The surface this binder covers is a shallow, mostly greasy patch with polar edges. Two helices supply aromatic and methionine side chains, flanked by lysine and arginine. Beside them, a strand offers a hydrophobic edge and loops add exposed backbone. The target is a CarD family transcriptional regulator from Eubacteriales, perhaps only one domain of it.

Target sequence: MYTVGEKVAHPMHGAGVIEQILPREEGGKERLFYLLRLCVGSMTLLLPCDSCGAVGLRPTVSREEAQNLLDSLEEIPVCQEGNWNQRYKDNMQRIRSGDLEQVAVVIRSLRRRDGQKNLSTGERKMLSSAKKILVSELSLVLEQDYGQIEHIVEKTLV

The binder is a 64-residue minibinder.

Starting binder sequence: SEDEIKHKIGDKLVELIYKNRFTKTLEELIEIGKKEFPDYPDFVVDYINLMYDLIRGPKYVINQ

The predicted pose of the binder on its target:
Amino acid sequence: MYTVGEKVAHPMHGAGVIEQILPREEGGKERLFYLLRLCVGSMTLLLPCDSCGAVGLRPTVSREEAQNLLDSLEEIPVCQEGNWNQRYKDNMQRIRSGDLEQVAVVIRSLRRRDGQKNLSTGERKMLSSAKKILVSELSLVLEQDYGQIEHIVEKTLV
Amino acid sequence: SEDEIKHKIGDKLVELIYKNRFTKTLEELIEIGKKEFPDYPDFVVDYINLMYDLIRGPKYVINQ
Repeated sequence: MYTVGEKVAHPMHGAGVIEQILPREEGGKERLFYLLRLCVGSMTLLLPCDSCGAVGLRPTVSREEAQNLLDSLEEIPVCQEGNWNQRYKDNMQRIRSGDLEQVAVVIRSLRRRDGQKNLSTGERKMLSSAKKILVSELSLVLEQDYGQIEHIVEKTLV
Repeated sequence: SEDEIKHKIGDKLVELIYKNRFTKTLEELIEIGKKEFPDYPDFVVDYINLMYDLIRGPKYVINQ
């Protein structure tokens, strides 16, 4: 169970802060919801408290872990093993892993491939989502401007 | 090659999900995809399940 003010990461929408825990009536019964303010944009999500495990919500990494990753982005490997079918499965598994280093691998690998040939629409969506996930969590944890972190990631993970 | 065929099917499945994201359920999209690409049913199931949430977006959103 998360508390108000806790920094969390949504597996598909990125990092944010638990702003409130509210009761709401749903289907004639009261249910508790987190009001999650995402780091990016002006989006706020309502998530049932009893569904967060199934959604894959997790605490953010520590400040030290975030800084170490940011400082070592140049060392992120490229993983392009296998054919297209194997690569999309591997990439989605890395995104869903909750490991930011694995998310960074996806970003660099897709950026490298885009330089070799055009990405598919699905691959571009994967790349866009992976960047949002990584940048929002690093920005939130390190308390640095989203655009500044985004620029570092775009410059380095290629 | 089979991989190239799956790649092309995957792009069509992305289009299918996107065009129908507000009118069809995940299960309905899977059935439509299997009917359209009957030679690759396991790929259709796997790919749609992986990509559905990515393309559709969140179900509960409050704008500020």

The structures and binding effects described here are plausible, but all are computed predictions, not measurements.

In the starting model, helix 1 of the binder reached target residues Asn83, Trp84 and Thr121. Helix 3 ran along Trp84, Tyr88, Met92 and Met126, and the C-terminal loop followed the strand from Met43 to Leu46. Each design below changed the working design, meaning the best so far, and was carried forward only if its predicted binding improved.

## Design 1: Phe43 and Val61

This design combined p.Phe43Asp and p.Val61Leu. Phe43, on helix 3, lay against the target's Trp84 and Tyr88; Val61, in the C-terminal loop, touched Met43. The double variant, scored against the target, showed a large predicted loss in affinity, so the starting binder remained the working design. Leu61 still met Met43, but Asp43 swapped its aromatic contacts for a hydrogen bond to Asn85. A charged side chain probably suits that greasy spot poorly, though the pair was not separated.

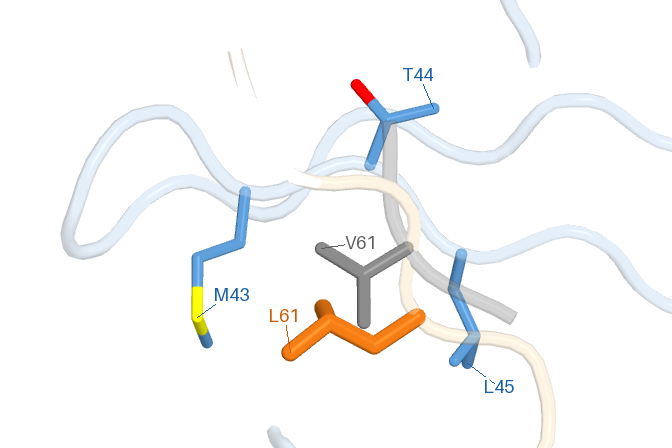
Close-up of p.Val61Leu near target residues Met43, Thr44 and Leu45, with the old side chain in gray, the new one in orange and the target in blue. In every panel, a dashed line is a polar contact in that particular model; only those that persist from model to model count as bonds in the text.

## Design 2: Asp3 and Leu54

Here p.Asp3Glu joined p.Leu54Met. Asp3, on helix 1, hydrogen-bonded to Asn83 and to the backbone of Trp84 and Asn85. Leu54, on helix 3, sat against Met12, Lys125 and Met126. Introducing both mutations into the binder decreased its predicted affinity for the target, and neither was kept. Met54 gained neighbors, including Met92 and Ser129, while Glu3 kept only its contact with Trp84. The lost hydrogen bonds may have cost more than the added contacts returned.

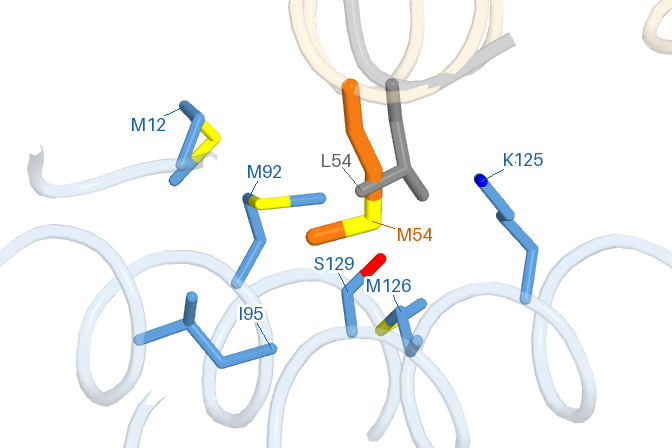
Close-up of p.Leu54Met with target residues Met12, Met92, Ile95, Lys125, Met126 and Ser129.

## Design 3: Asp3 and Pro58

Asp3 changed again, this time as p.Asp3Met, together with p.Pro58Glu. Pro58, in the loop after helix 3, rested on His13 and Leu45 of the target. It was the double variant whose binding was assessed here, and that binding was predicted to be much weaker than the working design's. Neither mutation went forward. The model could not place this variant reliably, so its new contacts cannot be read. Methionine cannot replace aspartate's hydrogen bonds, and glutamate puts charge beside a leucine; either may have contributed.

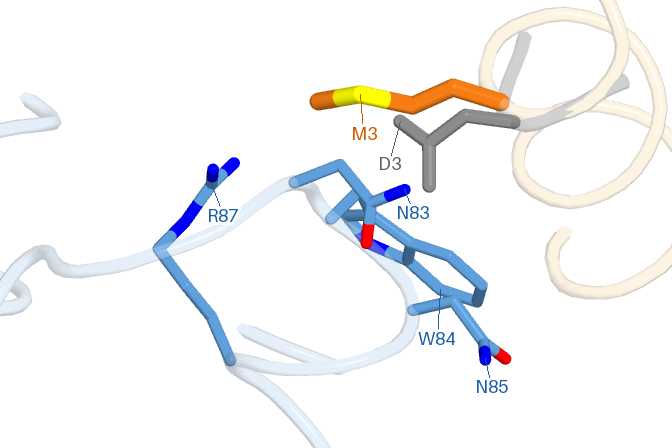
Close-up of p.Asp3Met, laid onto the earlier design's pose, near target residues Asn83, Trp84, Asn85 and Arg87.

## Design 4: Glu27 and Pro41

The mutations were p.Glu27Asp, on helix 2, and p.Pro41Lys, on helix 3. Neither original residue had a steady contact with the target. Together they were predicted to render the binder more potent at binding the target than the working design, and both were carried forward. The new side chains made no steady contact either. Elsewhere, Lys6 now met Trp84, Leu50 met Lys89 and Leu54 met Met92. The contacts do not show how the mutations caused this, or which one mattered.

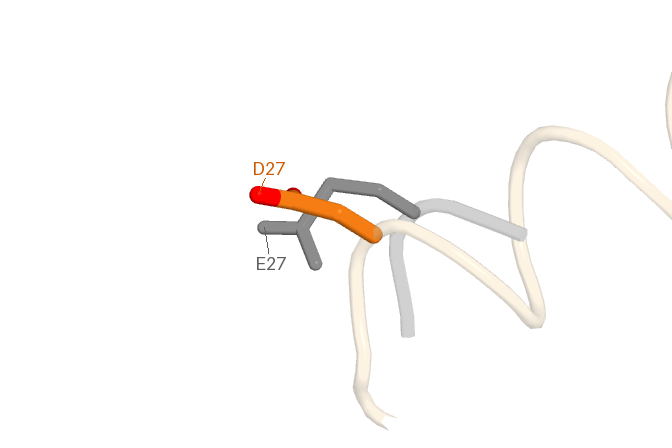
Close-up of p.Glu27Asp, with no target residue close enough to be drawn.

## Design 5: Phe43

Phe43, still lying against Trp84 and Tyr88, was replaced by a larger aromatic residue: p.Phe43Trp. This variant, scored against the target, showed a predicted loss in affinity, and Phe43 stayed. Trp43 kept Trp84 and gained a hydrogen bond to Asn85, but no longer rested on Tyr88. Hydrogen bonds from Asp3 to Asn83 and from His7 to Trp84 also disappeared. The bulkier ring may simply fit this spot less well.

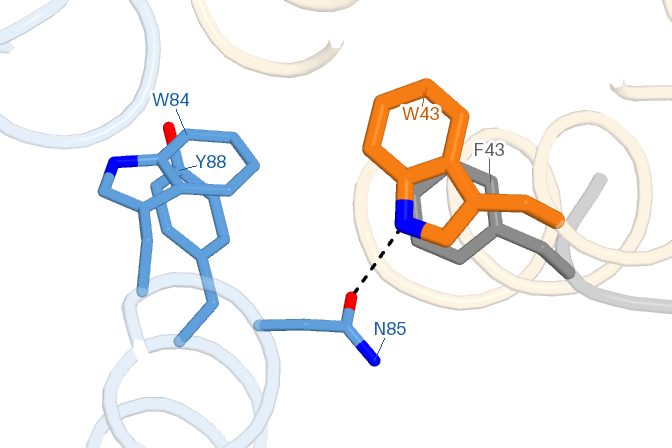
Close-up of p.Phe43Trp with target residues Trp84, Asn85 and Tyr88.

## Design 6: Leu50

On helix 3, Leu50 touched Tyr88, Lys89, Met92 and Arg96, and its backbone hydrogen-bonded to Arg96. Introducing p.Leu50Ile into the binder increased its predicted affinity for the target, and Ile50 joined the working design. It kept the backbone bond and every side-chain contact except the one with Arg96. Nearby, Phe43 reached Asn85 and Asp46 reached Lys89. Isoleucine is as greasy as leucine but branches differently, which may have let the neighbors settle better.

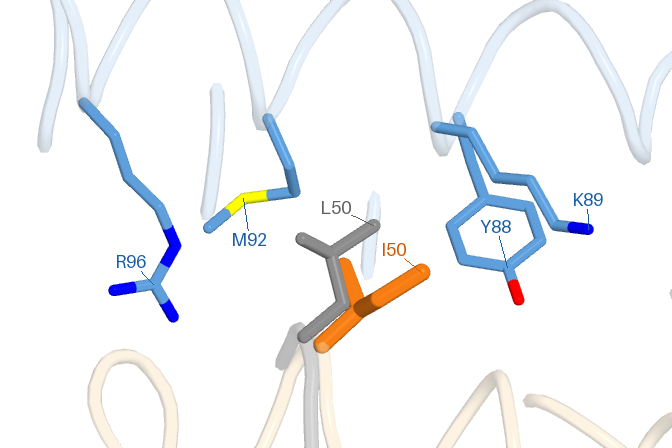
Close-up of p.Leu50Ile with target residues Tyr88, Lys89, Met92 and Arg96.

## Design 7: Asn49

Asn49, beside Ile50 on helix 3, only grazed Arg96. It was the p.Asn49Glu variant whose binding was assessed next, and that binding was predicted to be weaker than the working design's, so Asn49 was retained. Glu49 had no steady contact with the target, despite the arginine nearby. Asp46 gained a hydrogen bond to Tyr88, while Asp11 lost its bond to the backbone of Thr121. These mixed changes do not clearly explain the result.

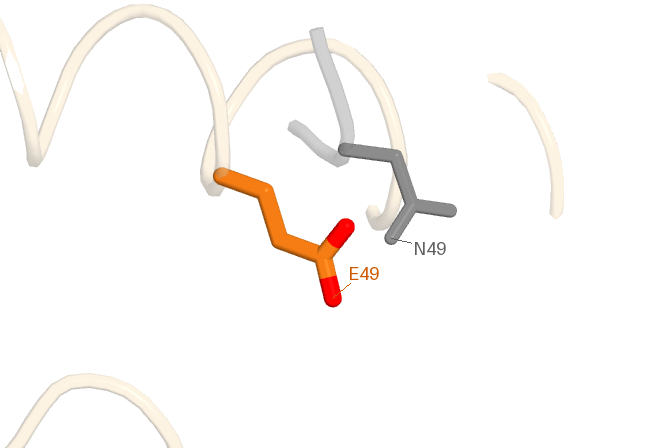
Close-up of p.Asn49Glu, with no target residue close enough to be drawn.

## Design 8: Asp53 and Gln64

This design paired p.Asp53Ser with p.Gln64Asn. Asp53, on helix 3, formed a salt bridge with Arg96; Gln64, at the C-terminus, made only slight contact with Arg37 and Thr44. The pair was predicted to render the binder much less potent at binding the target than the working design, and was dropped. Ser53 kept a hydrogen bond to Arg96 but not the salt bridge, and Asn64 remained peripheral. The lost charge pairing is a plausible cause, though this design could not isolate it.

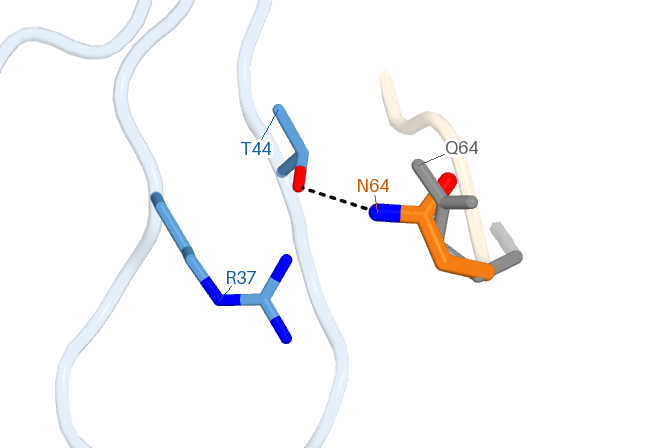
Close-up of p.Gln64Asn near target residues Arg37 and Thr44.

## Design 9: Met51

Met51, on helix 3, nestled among Tyr88, Met92, Gly122 and Met126. Variant p.Met51Tyr, scored against the target, showed a large predicted loss in affinity, and Met51 stayed. No reliable placement emerged for the new side chain, so its contacts are unknown. A rigid aromatic ring may not fit where a flexible methionine did.

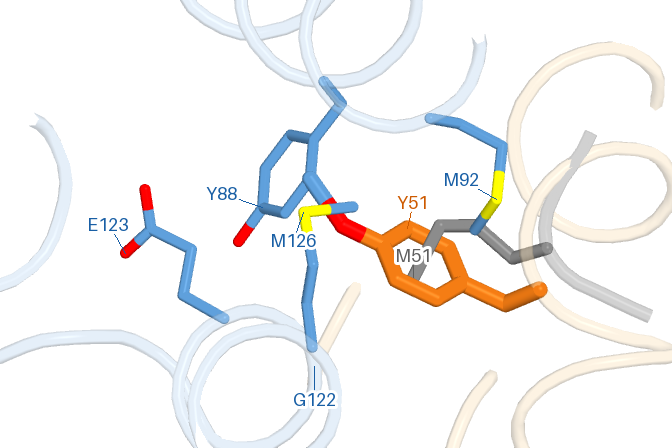
Close-up of p.Met51Tyr with target residues Tyr88, Met92, Gly122, Glu123 and Met126.

## Design 10: Asp53

Now p.Asp53Ser was tested alone, again replacing the salt bridge to Arg96. Introducing it into the binder greatly decreased its predicted affinity for the target, so Asp53 was kept. Ser53 still hydrogen-bonded to Arg96, but Asp3 and His7 lost contacts at the far end of the interface. This mutation was therefore enough for a large predicted loss without any change at Gln64, probably because serine carries no charge to pair with arginine.

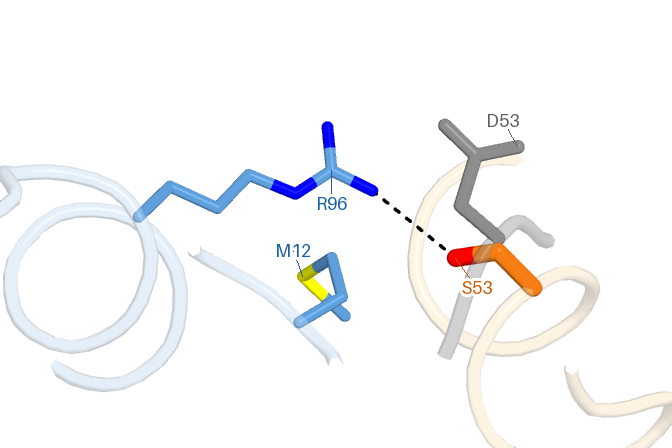
Close-up of p.Asp53Ser with target residues Met12 and Arg96.

## Design 11: Leu54

Leu54 now lay against Met12, Met92, Lys125 and Met126. It was the p.Leu54Thr variant whose binding was assessed, and that binding was predicted to be much weaker than the working design's. Leu54 remained. The model gave no trustworthy position for Thr54. Threonine is smaller and more polar, so it probably fills this methionine-lined site less well.

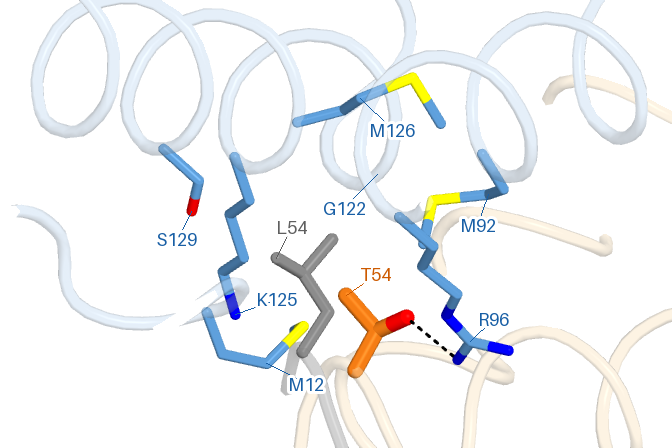
Close-up of p.Leu54Thr with target residues Met12, Met92, Arg96, Gly122, Lys125, Met126 and Ser129.

## Design 12: Asp11 and Leu54

The mutations were p.Asp11Ser and p.Leu54Asp. Asp11, on helix 1, hydrogen-bonded to both the side chain and backbone of Thr121, while Leu54 held its methionine-rich site. Together they were predicted to render the binder much less potent at binding the target than the working design, and neither was kept. Neither new residue could be placed with confidence. Putting a charge among methionines is a likely problem, but the contribution of Ser11 is unresolved.

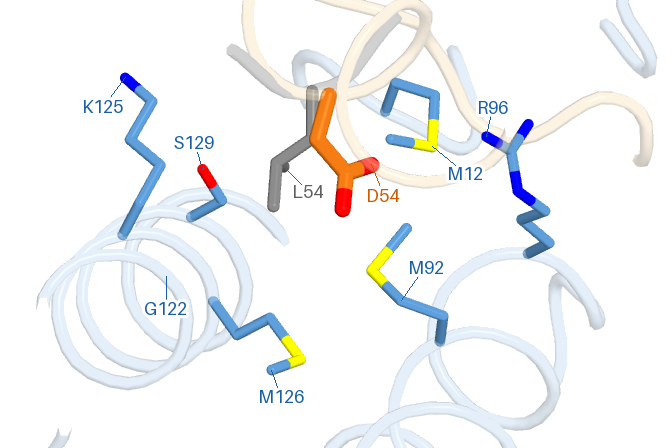
Close-up of p.Leu54Asp, laid onto the earlier design's pose, near target residues Met12, Met92, Arg96, Gly122, Lys125, Met126 and Ser129.

## Design 13: Tyr47

Tyr47, on helix 3, rested against Trp84 and Tyr88, and its backbone hydrogen-bonded to Tyr88. Variant p.Tyr47Phe, scored against the target, showed a large predicted loss in affinity, and Tyr47 stayed. Phe47 kept both aromatic contacts, but the backbone bond was gone, and Phe43 and Ile50 no longer touched Tyr88. The mutation removes only a hydroxyl, so that group seems to matter, although the contacts do not show how.

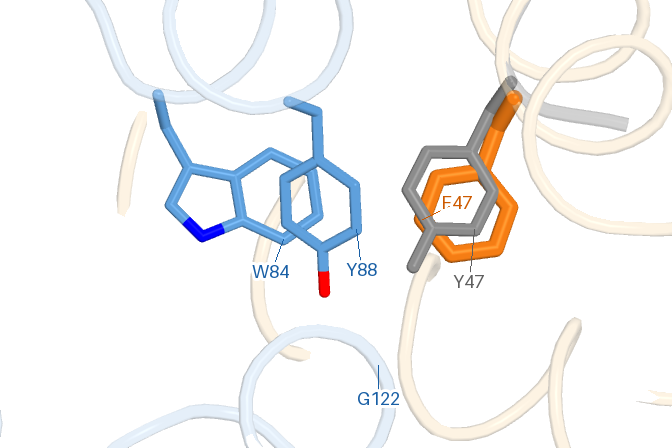
Close-up of p.Tyr47Phe with target residues Trp84, Tyr88 and Gly122.

## Design 14: Asp11

Asp11, with its hydrogen bonds to Thr121, was next changed alone. Introducing p.Asp11Arg into the binder greatly decreased its predicted affinity for the target, and Asp11 was retained. The variant had no dependable pose. Arginine is much longer and reverses the charge, so it probably could not reproduce aspartate's compact pairing with Thr121.

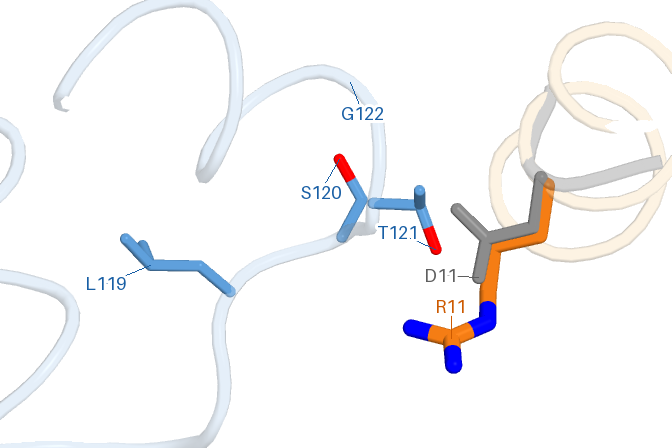
Close-up of p.Asp11Arg, laid onto the earlier design's pose, near target residues Leu119, Ser120, Thr121 and Gly122.

## Design 15: His7

His7, on helix 1, touched Trp84 and Ser120. It was the p.His7Arg variant whose binding was assessed here, and that binding was predicted to be stronger than the working design's, so Arg7 was carried forward. Arg7 kept both contacts and added a hydrogen bond to the backbone of Asn118. Arginine's longer, hydrogen-bonding side chain probably suits this exposed loop.

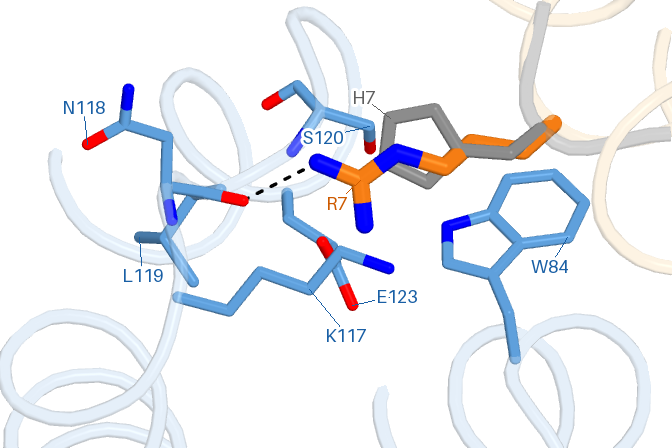
Close-up of p.His7Arg with target residues Trp84, Lys117, Asn118, Leu119, Ser120 and Glu123.

## Design 16: Asp53

Asp53, still paired with Arg96, was replaced by histidine. The p.Asp53His mutation was predicted to render the binder less potent at binding the target than the working design, and Asp53 stayed. His53 made only faint contact with His13 and Arg96, and Asp46 lost its salt bridge with Lys89. As with serine, the likely cost was aspartate's negative charge opposite arginine.

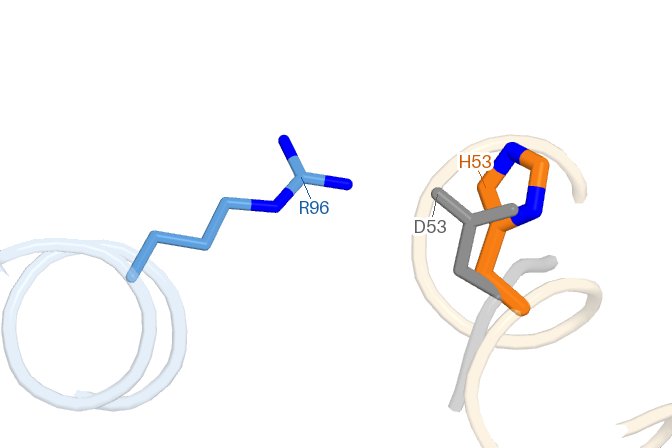
Close-up of p.Asp53His with target residue Arg96.

## Design 17: Asp11

Asp11 hydrogen-bonded to Thr121 and also lay against it. Variant p.Asp11Thr, scored against the target, showed a large predicted loss in affinity, and was not kept. Thr11 had only weak contact with Ser120 and Thr121, with neither hydrogen bond remaining, and Tyr47 lost its backbone bond to Tyr88. Threonine, uncharged and shorter in reach, seems a poor substitute here.

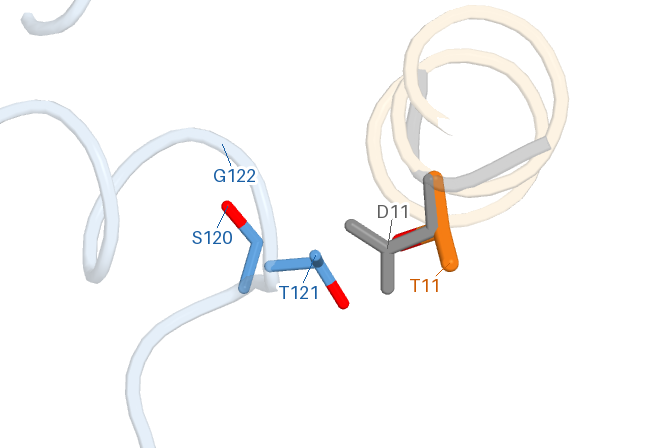
Close-up of p.Asp11Thr with target residues Ser120, Thr121 and Gly122.

## The final design

The best design overall was the one reached with p.His7Arg. It also carries p.Glu27Asp, p.Pro41Lys and p.Leu50Ile, and its predicted binding is far stronger than the starting binder's.

Final binder sequence: SEDEIKRKIGDKLVELIYKNRFTKTLDELIEIGKKEFPDYKDFVVDYINIMYDLIRGPKYVINQ

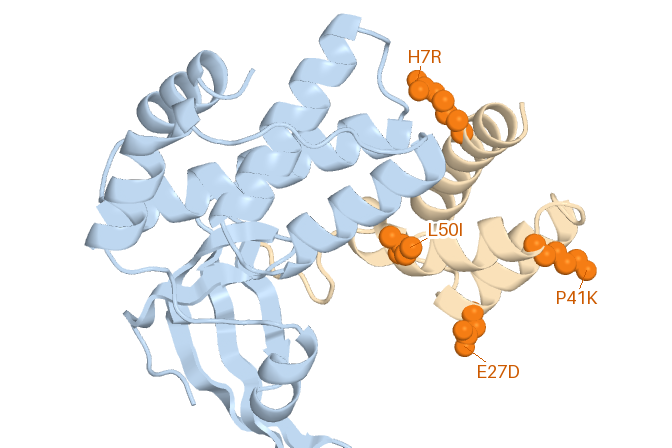
The whole final complex, with the target in pale blue, the binder in pale orange and the side chains that differ from the start as orange spheres.

## What this target wants from a binder

The predictions favor a helix that lays greasy and aromatic side chains along Trp84, Tyr88, Met92 and Met126. Position 43 favors phenylalanine over tryptophan, and aspartate also looked poor there, though it was tested alongside another mutation. Position 47 favors tyrosine with its hydroxyl, position 50 isoleucine over leucine, and position 51 methionine over tyrosine. Position 54 favors leucine: threonine alone was much worse, while methionine and aspartate were tried only in pairs.

Around that core, charge needs to be placed precisely. Aspartate is favored at position 53, facing Arg96, and at position 11, beside Thr121. Arginine is favored at position 7, where it reaches the Asn118 backbone. Asp3 appears useful for its hydrogen bonds, but it was only ever changed together with another residue, as were Pro58 and Val61 in the loop.

The predictions advise against placing charge in the greasy center, removing the aspartates that pair with the target's edge, or assuming that more contacts mean tighter binding. Positions away from the interface can matter too, as the joint change at 27 and 41 suggests, even when the contacts do not say why.